An aspartate on a loop, wedged between a glycine and a proline, is the landmark of this site on a polyketide cyclase from Actinomycetes. The binder is a 67-residue helical miniprotein. Every structure and outcome here is computed, so what is said about binding is prediction, not measurement.

Target sequence: MRIRVAAAIAATPEQVWRVLIDVPRYRRWHPTLELLDGPPAGHLAPGAVLRWRANQGTPTEREFDVTVTEVTEPLTLAWEGGDPGIFFGHHSFTVVPEGDGTRLVDEEVFSGAMAQTLLAEHRTALEAEYHAGAAALKAVVEQQNPQRTI

Starting binder: GIDHLEQLKNVKAFIPPPQKEIIQEVIDVYENGSKEELLKLLKELSQDDKIPKEYRELYDYIFEQLK

The aspartate is target D83, and its loop continues through I86 and F87. The site also includes a helical stretch bearing M114, T117, L118 and H122, and strands bearing R51, R62 and E63. The binder meets them mainly with helices 1 and 4. Mutations always refer to the binder, and each trial is built on and compared with the working design, the best so far.

## Trial 1: E6R

Binder E6, in helix 1, forms a salt bridge with target R51 and lies near the like-charged D65. Should E6R be adopted, the target is predicted to be held about equally tightly, so the working design stays.

The arginine now sits near positive R51, and binder V11 loses contact with target L118. The salt bridge appears dispensable, perhaps because either charge meets an unfriendly neighbor here.

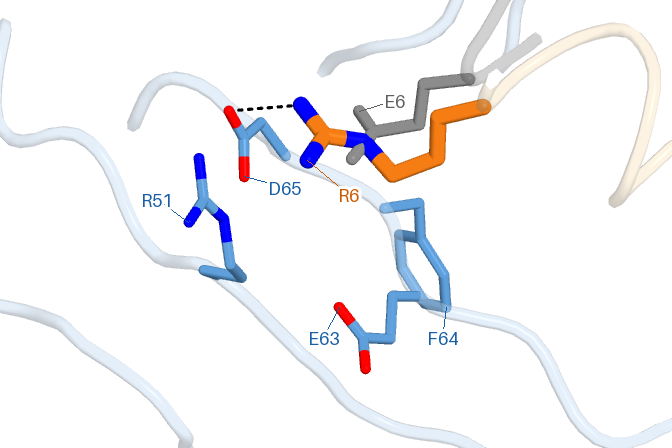
E6R near target R51, E63 and D65, with the old side chain gray, the new one orange and target residues blue. These views use one predicted model apiece and draw its polar contacts as dashes; a bond that most other predictions lack is treated as absent in the text.

## Trial 2: E6V+Y55R

Binder E6 pairs with target R51, while Y55, in helix 4, rests against M114. The verdict on E6V+Y55R: probably a worse binder, by prediction, and not kept.

The variant finds no reliable placement on the target. Replacing an aromatic ring with a charge beside nonpolar M114 may be costly, but the mutations cannot be separated.

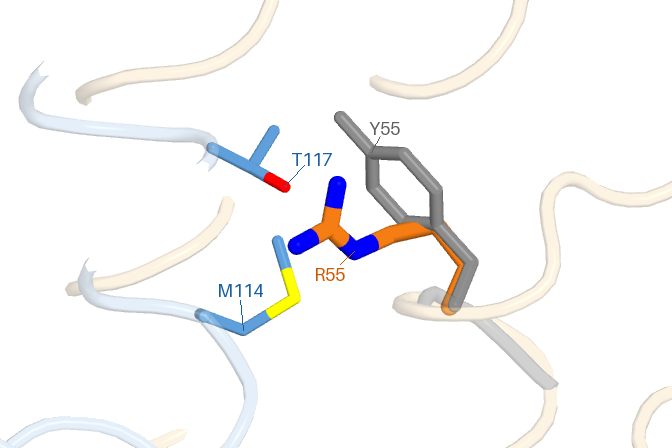
Y55R beside target M114 and T117, overlaid on the earlier design's pose.

## Trial 3: L58M

Binder L58, in helix 4, lies against target I86 and M114. Following L58M, the complex shows greatly improved predicted binding, and this becomes the working design.

Methionine touches the same residues, and binder I2 gains contact with target P84. The contacts hardly explain so large a gain; a flexible, unbranched, nonpolar chain may simply fit this spot better.

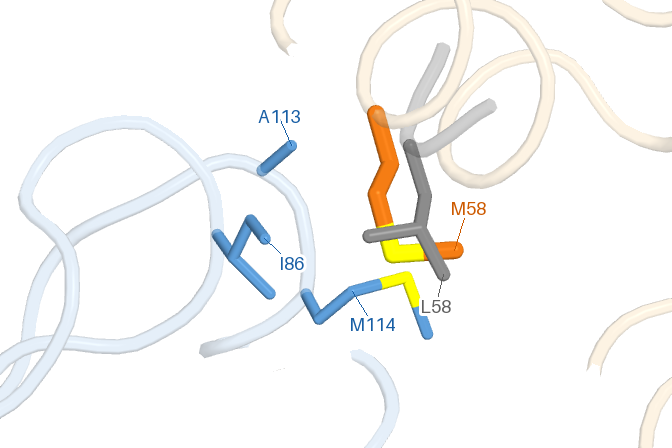
L58M with target I86, A113 and M114.

## Trial 4: E6R+V11I+Y61E

Binder E6 pairs with target R51, and V11 touches L118. Binder Y61, in helix 4, hydrogen-bonds to target D83 and covers D83, G85 and I86. Think of E6R+V11I+Y61E as a predicted downgrade to binding; it is dropped.

Binder R6 bridges to target D65, and I11 still touches L118. The new glutamate keeps only the I86 contact and brings negative charge near D83. That repulsion is a plausible cause, although binder Q65 picks up a hydrogen bond to D83.

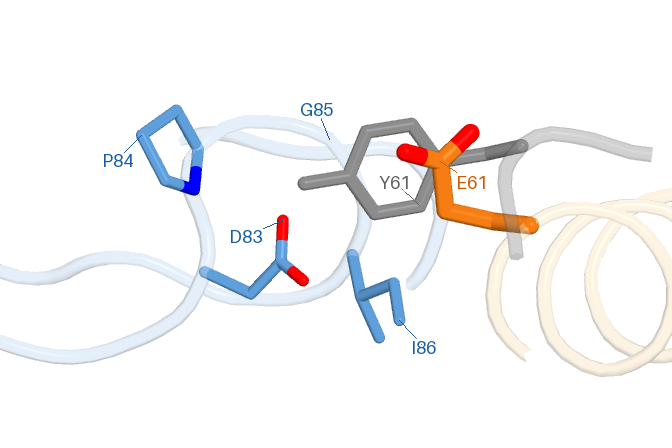
Y61E beside target D83, P84, G85 and I86.

## Trial 5: N10S+E54M+M58D

Binder N10, in helix 1, hydrogen-bonds to the backbone of target E63. In helix 4, E54 touches target M114 and hydrogen-bonds to T117, while M58 meets I86 and M114. Should N10S+E54M+M58D be adopted, the target is expected to be held far more weakly, so it is set aside.

No dependable bound arrangement emerges. Aspartate between two greasy side chains is a likely liability, though the other mutations may contribute.

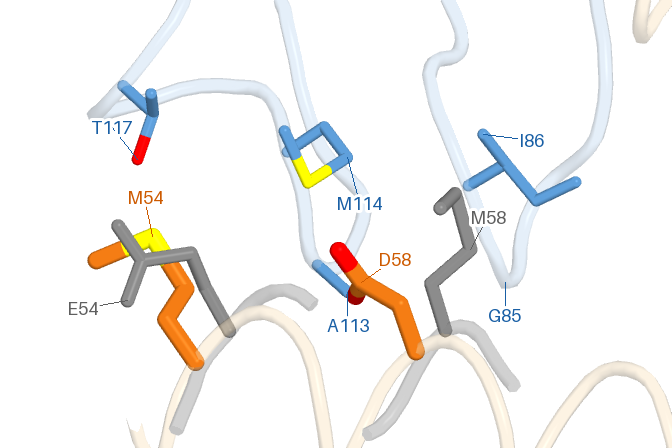
M58D and E54M near target I86, M114 and T117, overlaid on the earlier design's pose.

## Trial 6: V29A

Binder V29 sits in helix 2 and has no lasting contact with the target. The verdict on V29A: probably a neutral change in predicted binding, and the working design stays.

Alanine is equally uninvolved, although binder Y55 gains contact with target T117. The position is presumably too remote to matter much.

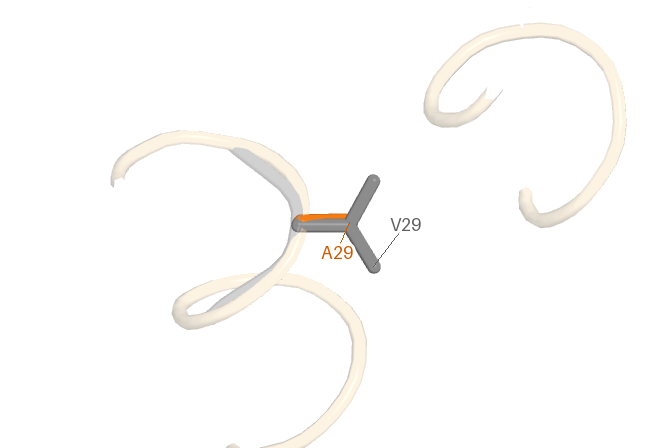
V29A, with no target residue close enough to be drawn.

## Trial 7: E54L+Y55G+M58A

Binder E54, Y55 and M58 all touch target M114, with E54 also bonding to T117 and M58 reaching I86. Following E54L+Y55G+M58A, the complex shows severely impaired predicted binding, and the variant is discarded.

Its position on the target is uncertain. Glycine and alanine probably strip away much of the nonpolar surface facing M114, and glycine may also loosen the helix.

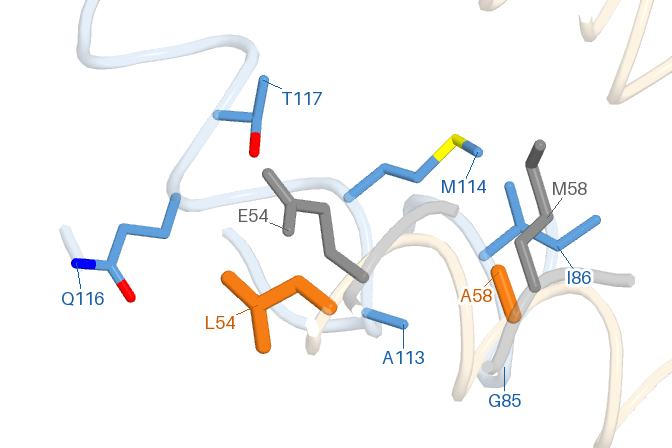
M58A and E54L near target I86, M114 and T117.

## Trial 8: V11I+I15V+E54K

Binder V11 and I15, the latter in the loop after helix 1, both touch target L118; E54 meets M114 and T117. Think of V11I+I15V+E54K as a computed downgrade to binding, not carried forward.

Binder I11 keeps its contact, but V15 only grazes target L118. K54 lies against M114 and T117 without the hydrogen bond. Either loss could contribute, and new contacts from binder A13 to target T60 and R62 evidently do not compensate.

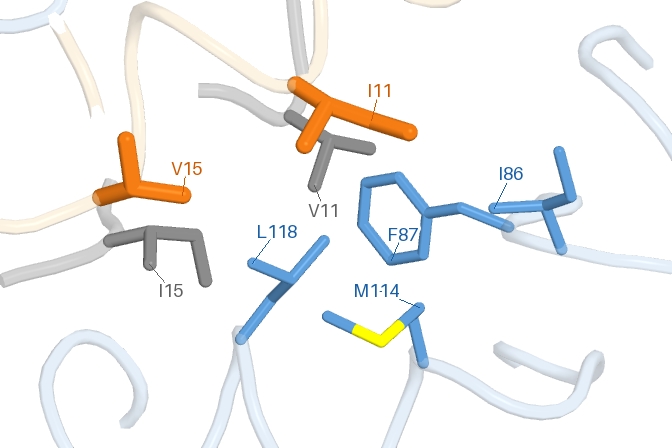
V11I and I15V with target I86, F87, M114 and L118.

## Trial 9: Q7L+E57A+Y61L

Binder Q7, in helix 1, lies against target G82, D83 and I86. E57, in helix 4, brushes target A113, and Y61 bonds to D83. Should Q7L+E57A+Y61L be adopted, the target is predicted to be held much more weakly, so it is dropped.

Both leucines touch target I86 but neither engages D83, while A57 still brushes A113. Binder I2 and H4 also let go of D83. Leaving that carboxylate without its partners is the likely problem.

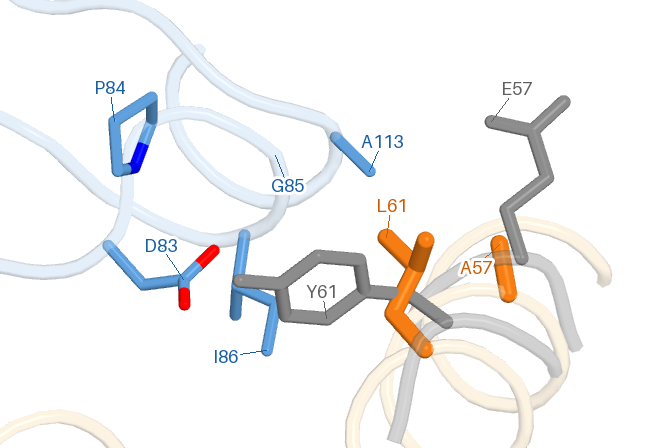
Y61L and E57A near target D83, G85, I86 and A113.

## Trial 10: E6V+Y61I

Binder E6 pairs with target R51, and Y61 both covers and hydrogen-bonds to D83. The verdict on E6V+Y61I: probably a worse binder, as modelled, and not kept.

Valine only skims target E63. Isoleucine retains G85 and I86 but cannot bond to D83, and binder H4 loses its bond there too. Together with the glutamate and leucine variants, this suggests tyrosine's hydroxyl and reach matter, though none changes position 61 alone.

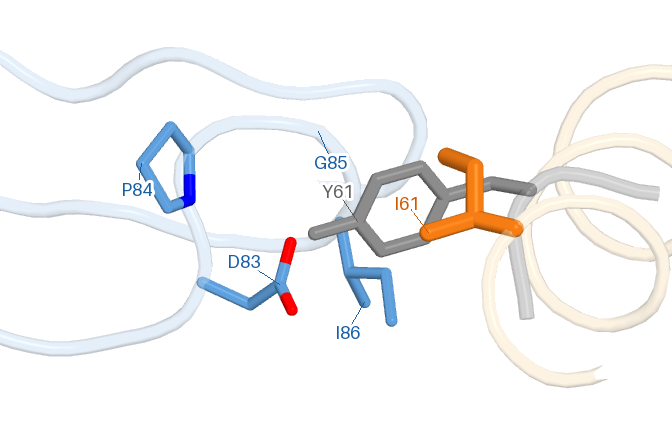
Y61I beside target D83, P84, G85 and I86.

## Trial 11: I15V

Binder I15 rests on target L118. Following I15V, the complex shows impaired predicted binding, so isoleucine stays.

Valine, one carbon smaller, makes only glancing contact with target M114 and L118, and binder Q7 slips off G82. The position seems to need isoleucine's reach, which may also account for some of the loss in trial 8.

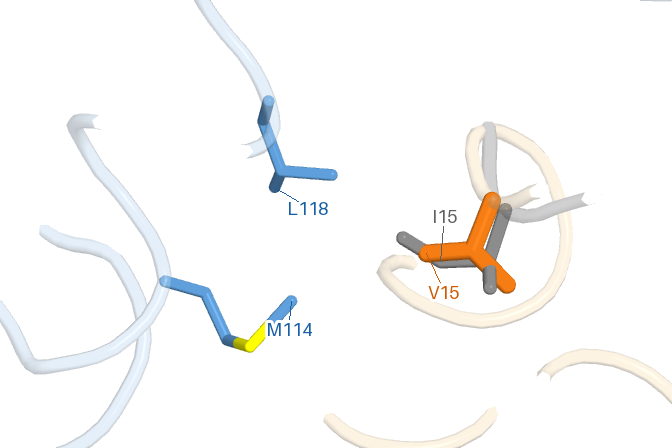
I15V with target M114 and L118.

## Trial 12: Q7M+Y55H+M58N

Binder Q7 meets target G82, D83 and I86, Y55 touches M114, and M58 spans I86 and M114. Think of Q7M+Y55H+M58N as a large predicted downgrade to binding; it is discarded.

The modelling settles on no trustworthy pose. A short, polar asparagine probably suits the nonpolar patch poorly, but the three effects are entangled.

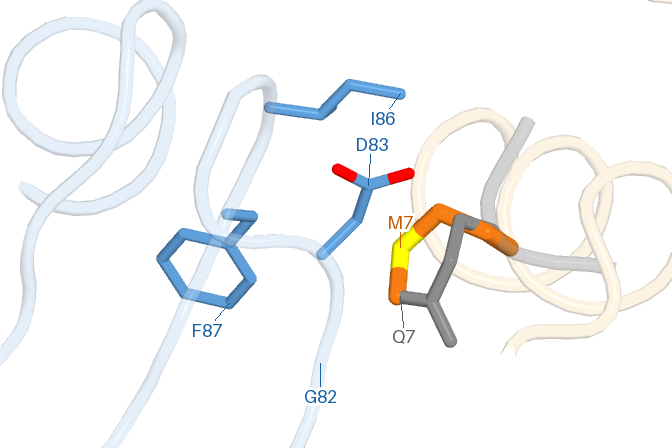
Q7M near target G82, D83, I86 and F87.

## Trial 13: M58Y

Binder M58 sits against target I86 and M114. Should M58Y be adopted, the target is expected to be held more weakly, so methionine stays.

Tyrosine touches both residues, but contacts shift elsewhere. Binder I2 leaves target P84, H4 loses its bond to D83, and F14 trades T60 for F87 and L118. The rigid ring may be nudging the binder out of position.

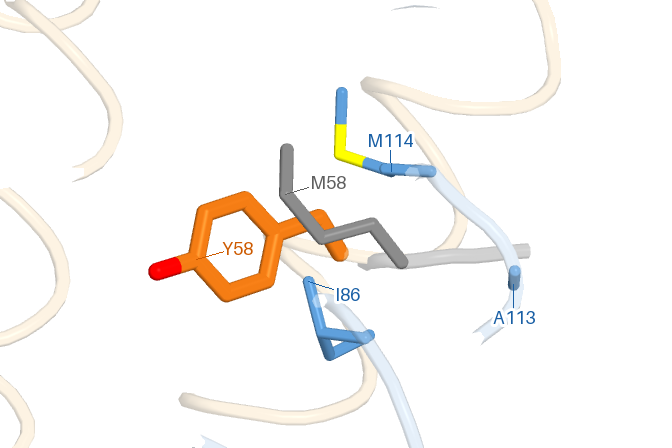
M58Y with target I86, A113 and M114.

## Trial 14: Q7M

Binder Q7 lies against target G82, D83 and I86. The verdict on Q7M alone: probably a worse binder, by computation, and not adopted.

Methionine touches the same residues, so the contacts offer no explanation. A polar amide may suit the carboxylate and backbone of this loop better than a nonpolar chain.

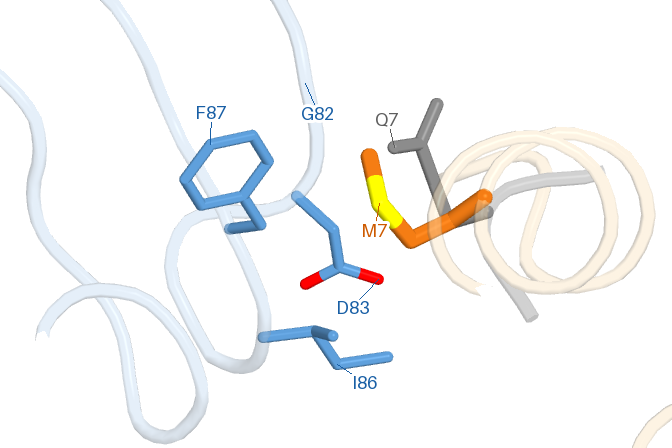
Q7M beside target G82, D83, I86 and F87.

## Trial 15: A13L+Q47E+E54P

Binder A13, in helix 1, and Q47, in helix 3, have no regular target contact. E54 touches target M114 and bonds to T117. Following A13L+Q47E+E54P, the complex shows greatly improved predicted binding, and all three mutations enter the working design.

Binder L13 reaches target T60 and R62, while E47 stays off the interface. P54 only brushes A113, M114 and T117, and binder Y55 gains contact with T117. Leucine may add useful buried surface, and proline may steady the start of helix 4, but neither is tested alone.

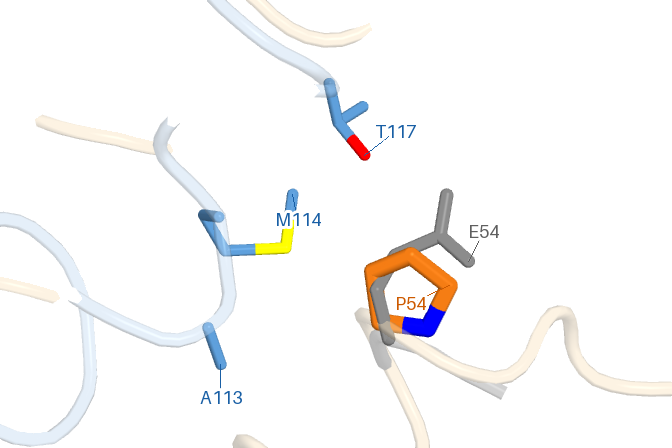
E54P near target A113, M114 and T117.

## Trial 16: E57G+M58Q

Binder E57 brushes target A113, and M58 lies against I86 and M114. Think of E57G+M58Q as a steep predicted downgrade to binding, not carried forward.

The contacts are essentially unchanged and do not explain the drop. Glutamine is about methionine's size but puts a polar amide on a greasy patch, and glycine may weaken helix 4.

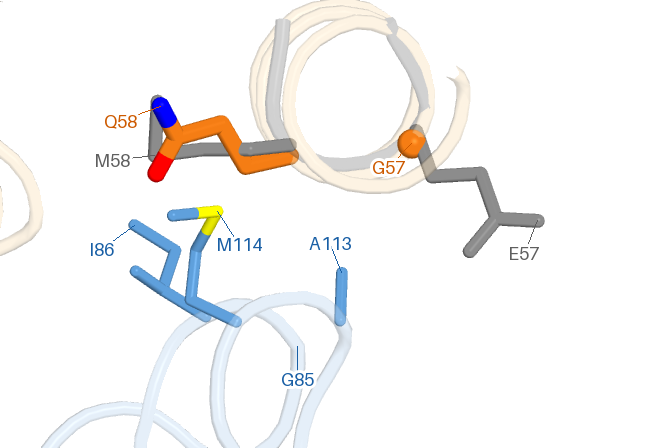
M58Q and E57G near target G85, I86, A113 and M114.

## Trial 17: Q7N+P17E

Binder Q7 touches target G82, D83 and I86, and in this working design it hydrogen-bonds to the backbone of F87. Binder P17, in a loop, has no lasting target contact. Should Q7N+P17E be adopted, the target is predicted to be held more tightly, and the pair joins the working design.

Asparagine gives up target I86 and F87, keeps G82 and D83, and bonds to the D83 backbone. The shorter amide may fit the loop better, although E17, still off the interface, could help indirectly.

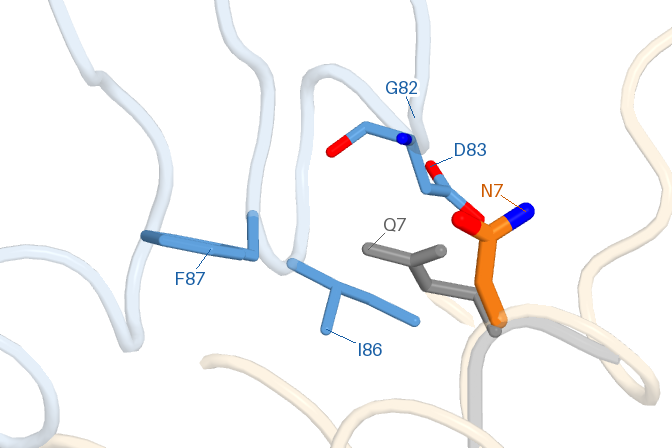
Q7N with target G82, D83, I86 and F87.

## Trial 18: N10D+E57R+I62A

Binder N10 touches target R62 and bonds to the backbone of E63. In helix 4, binder E57 brushes target A113 and I62 rests on I86. The verdict on N10D+E57R+I62A: probably a far worse binder, as modelled, and not kept.

No convincing bound position is found. Aspartate lacks asparagine's hydrogen-bond donor and brings negative charge near target E63, while alanine offers I86 less cover. Any of the three mutations could be responsible.

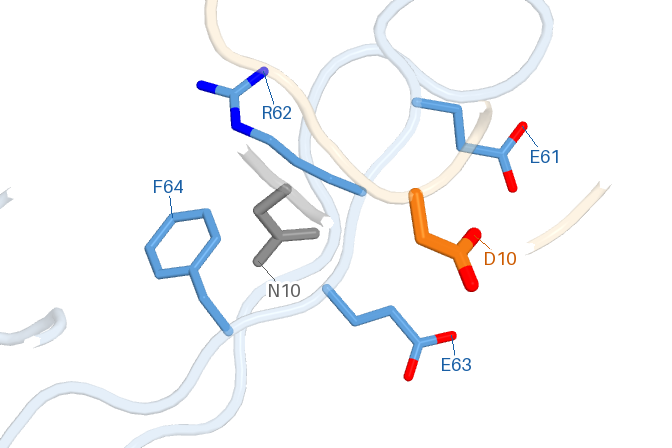
N10D near target E61, R62, E63 and F64, overlaid on the earlier design's pose.

## The resulting design

The best design is that of trial 17, carrying Q7N+A13L+P17E+Q47E+E54P+L58M. It is predicted to bind far better than the start, with a confidently modelled interface.

Final binder: GIDHLENLKNVKLFIPEPQKEIIQEVIDVYENGSKEELLKLLKELSEDDKIPKPYREMYDYIFEQLK

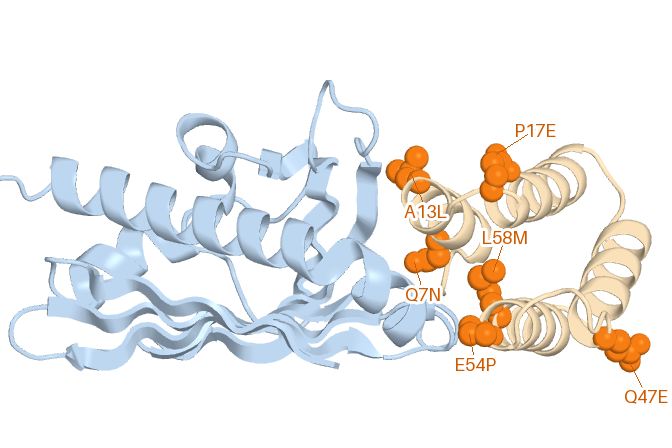
The whole final complex, with the target pale blue, the binder pale orange and side chains that differ from the start as orange spheres.

## What this target wants

Around target I86, M114 and L118, the predictions favor well-fitted nonpolar side chains. The clearest cases are binder position 58, where methionine beats leucine and tyrosine, and position 15, where isoleucine beats valine. Binder V11, Y55 and I62 complete this surface, though none is tested alone.

At target D83, they favor hydrogen-bonding partners: binder H4, Y61 and an amide at position 7, asparagine in the best design. Along target T60 to E63, that design uses N10 for a backbone hydrogen bond and L13 and F14 for packing, with F14 also reaching H122. The salt bridge from binder E6 and the hydrogen bond from E54 both appear expendable.

The predictions argue against methionine at position 7. They also disfavor small, polar or charged residues at 58, acidic or aliphatic replacements for Y61, and glycine in helix 4, though that evidence comes from combined mutations.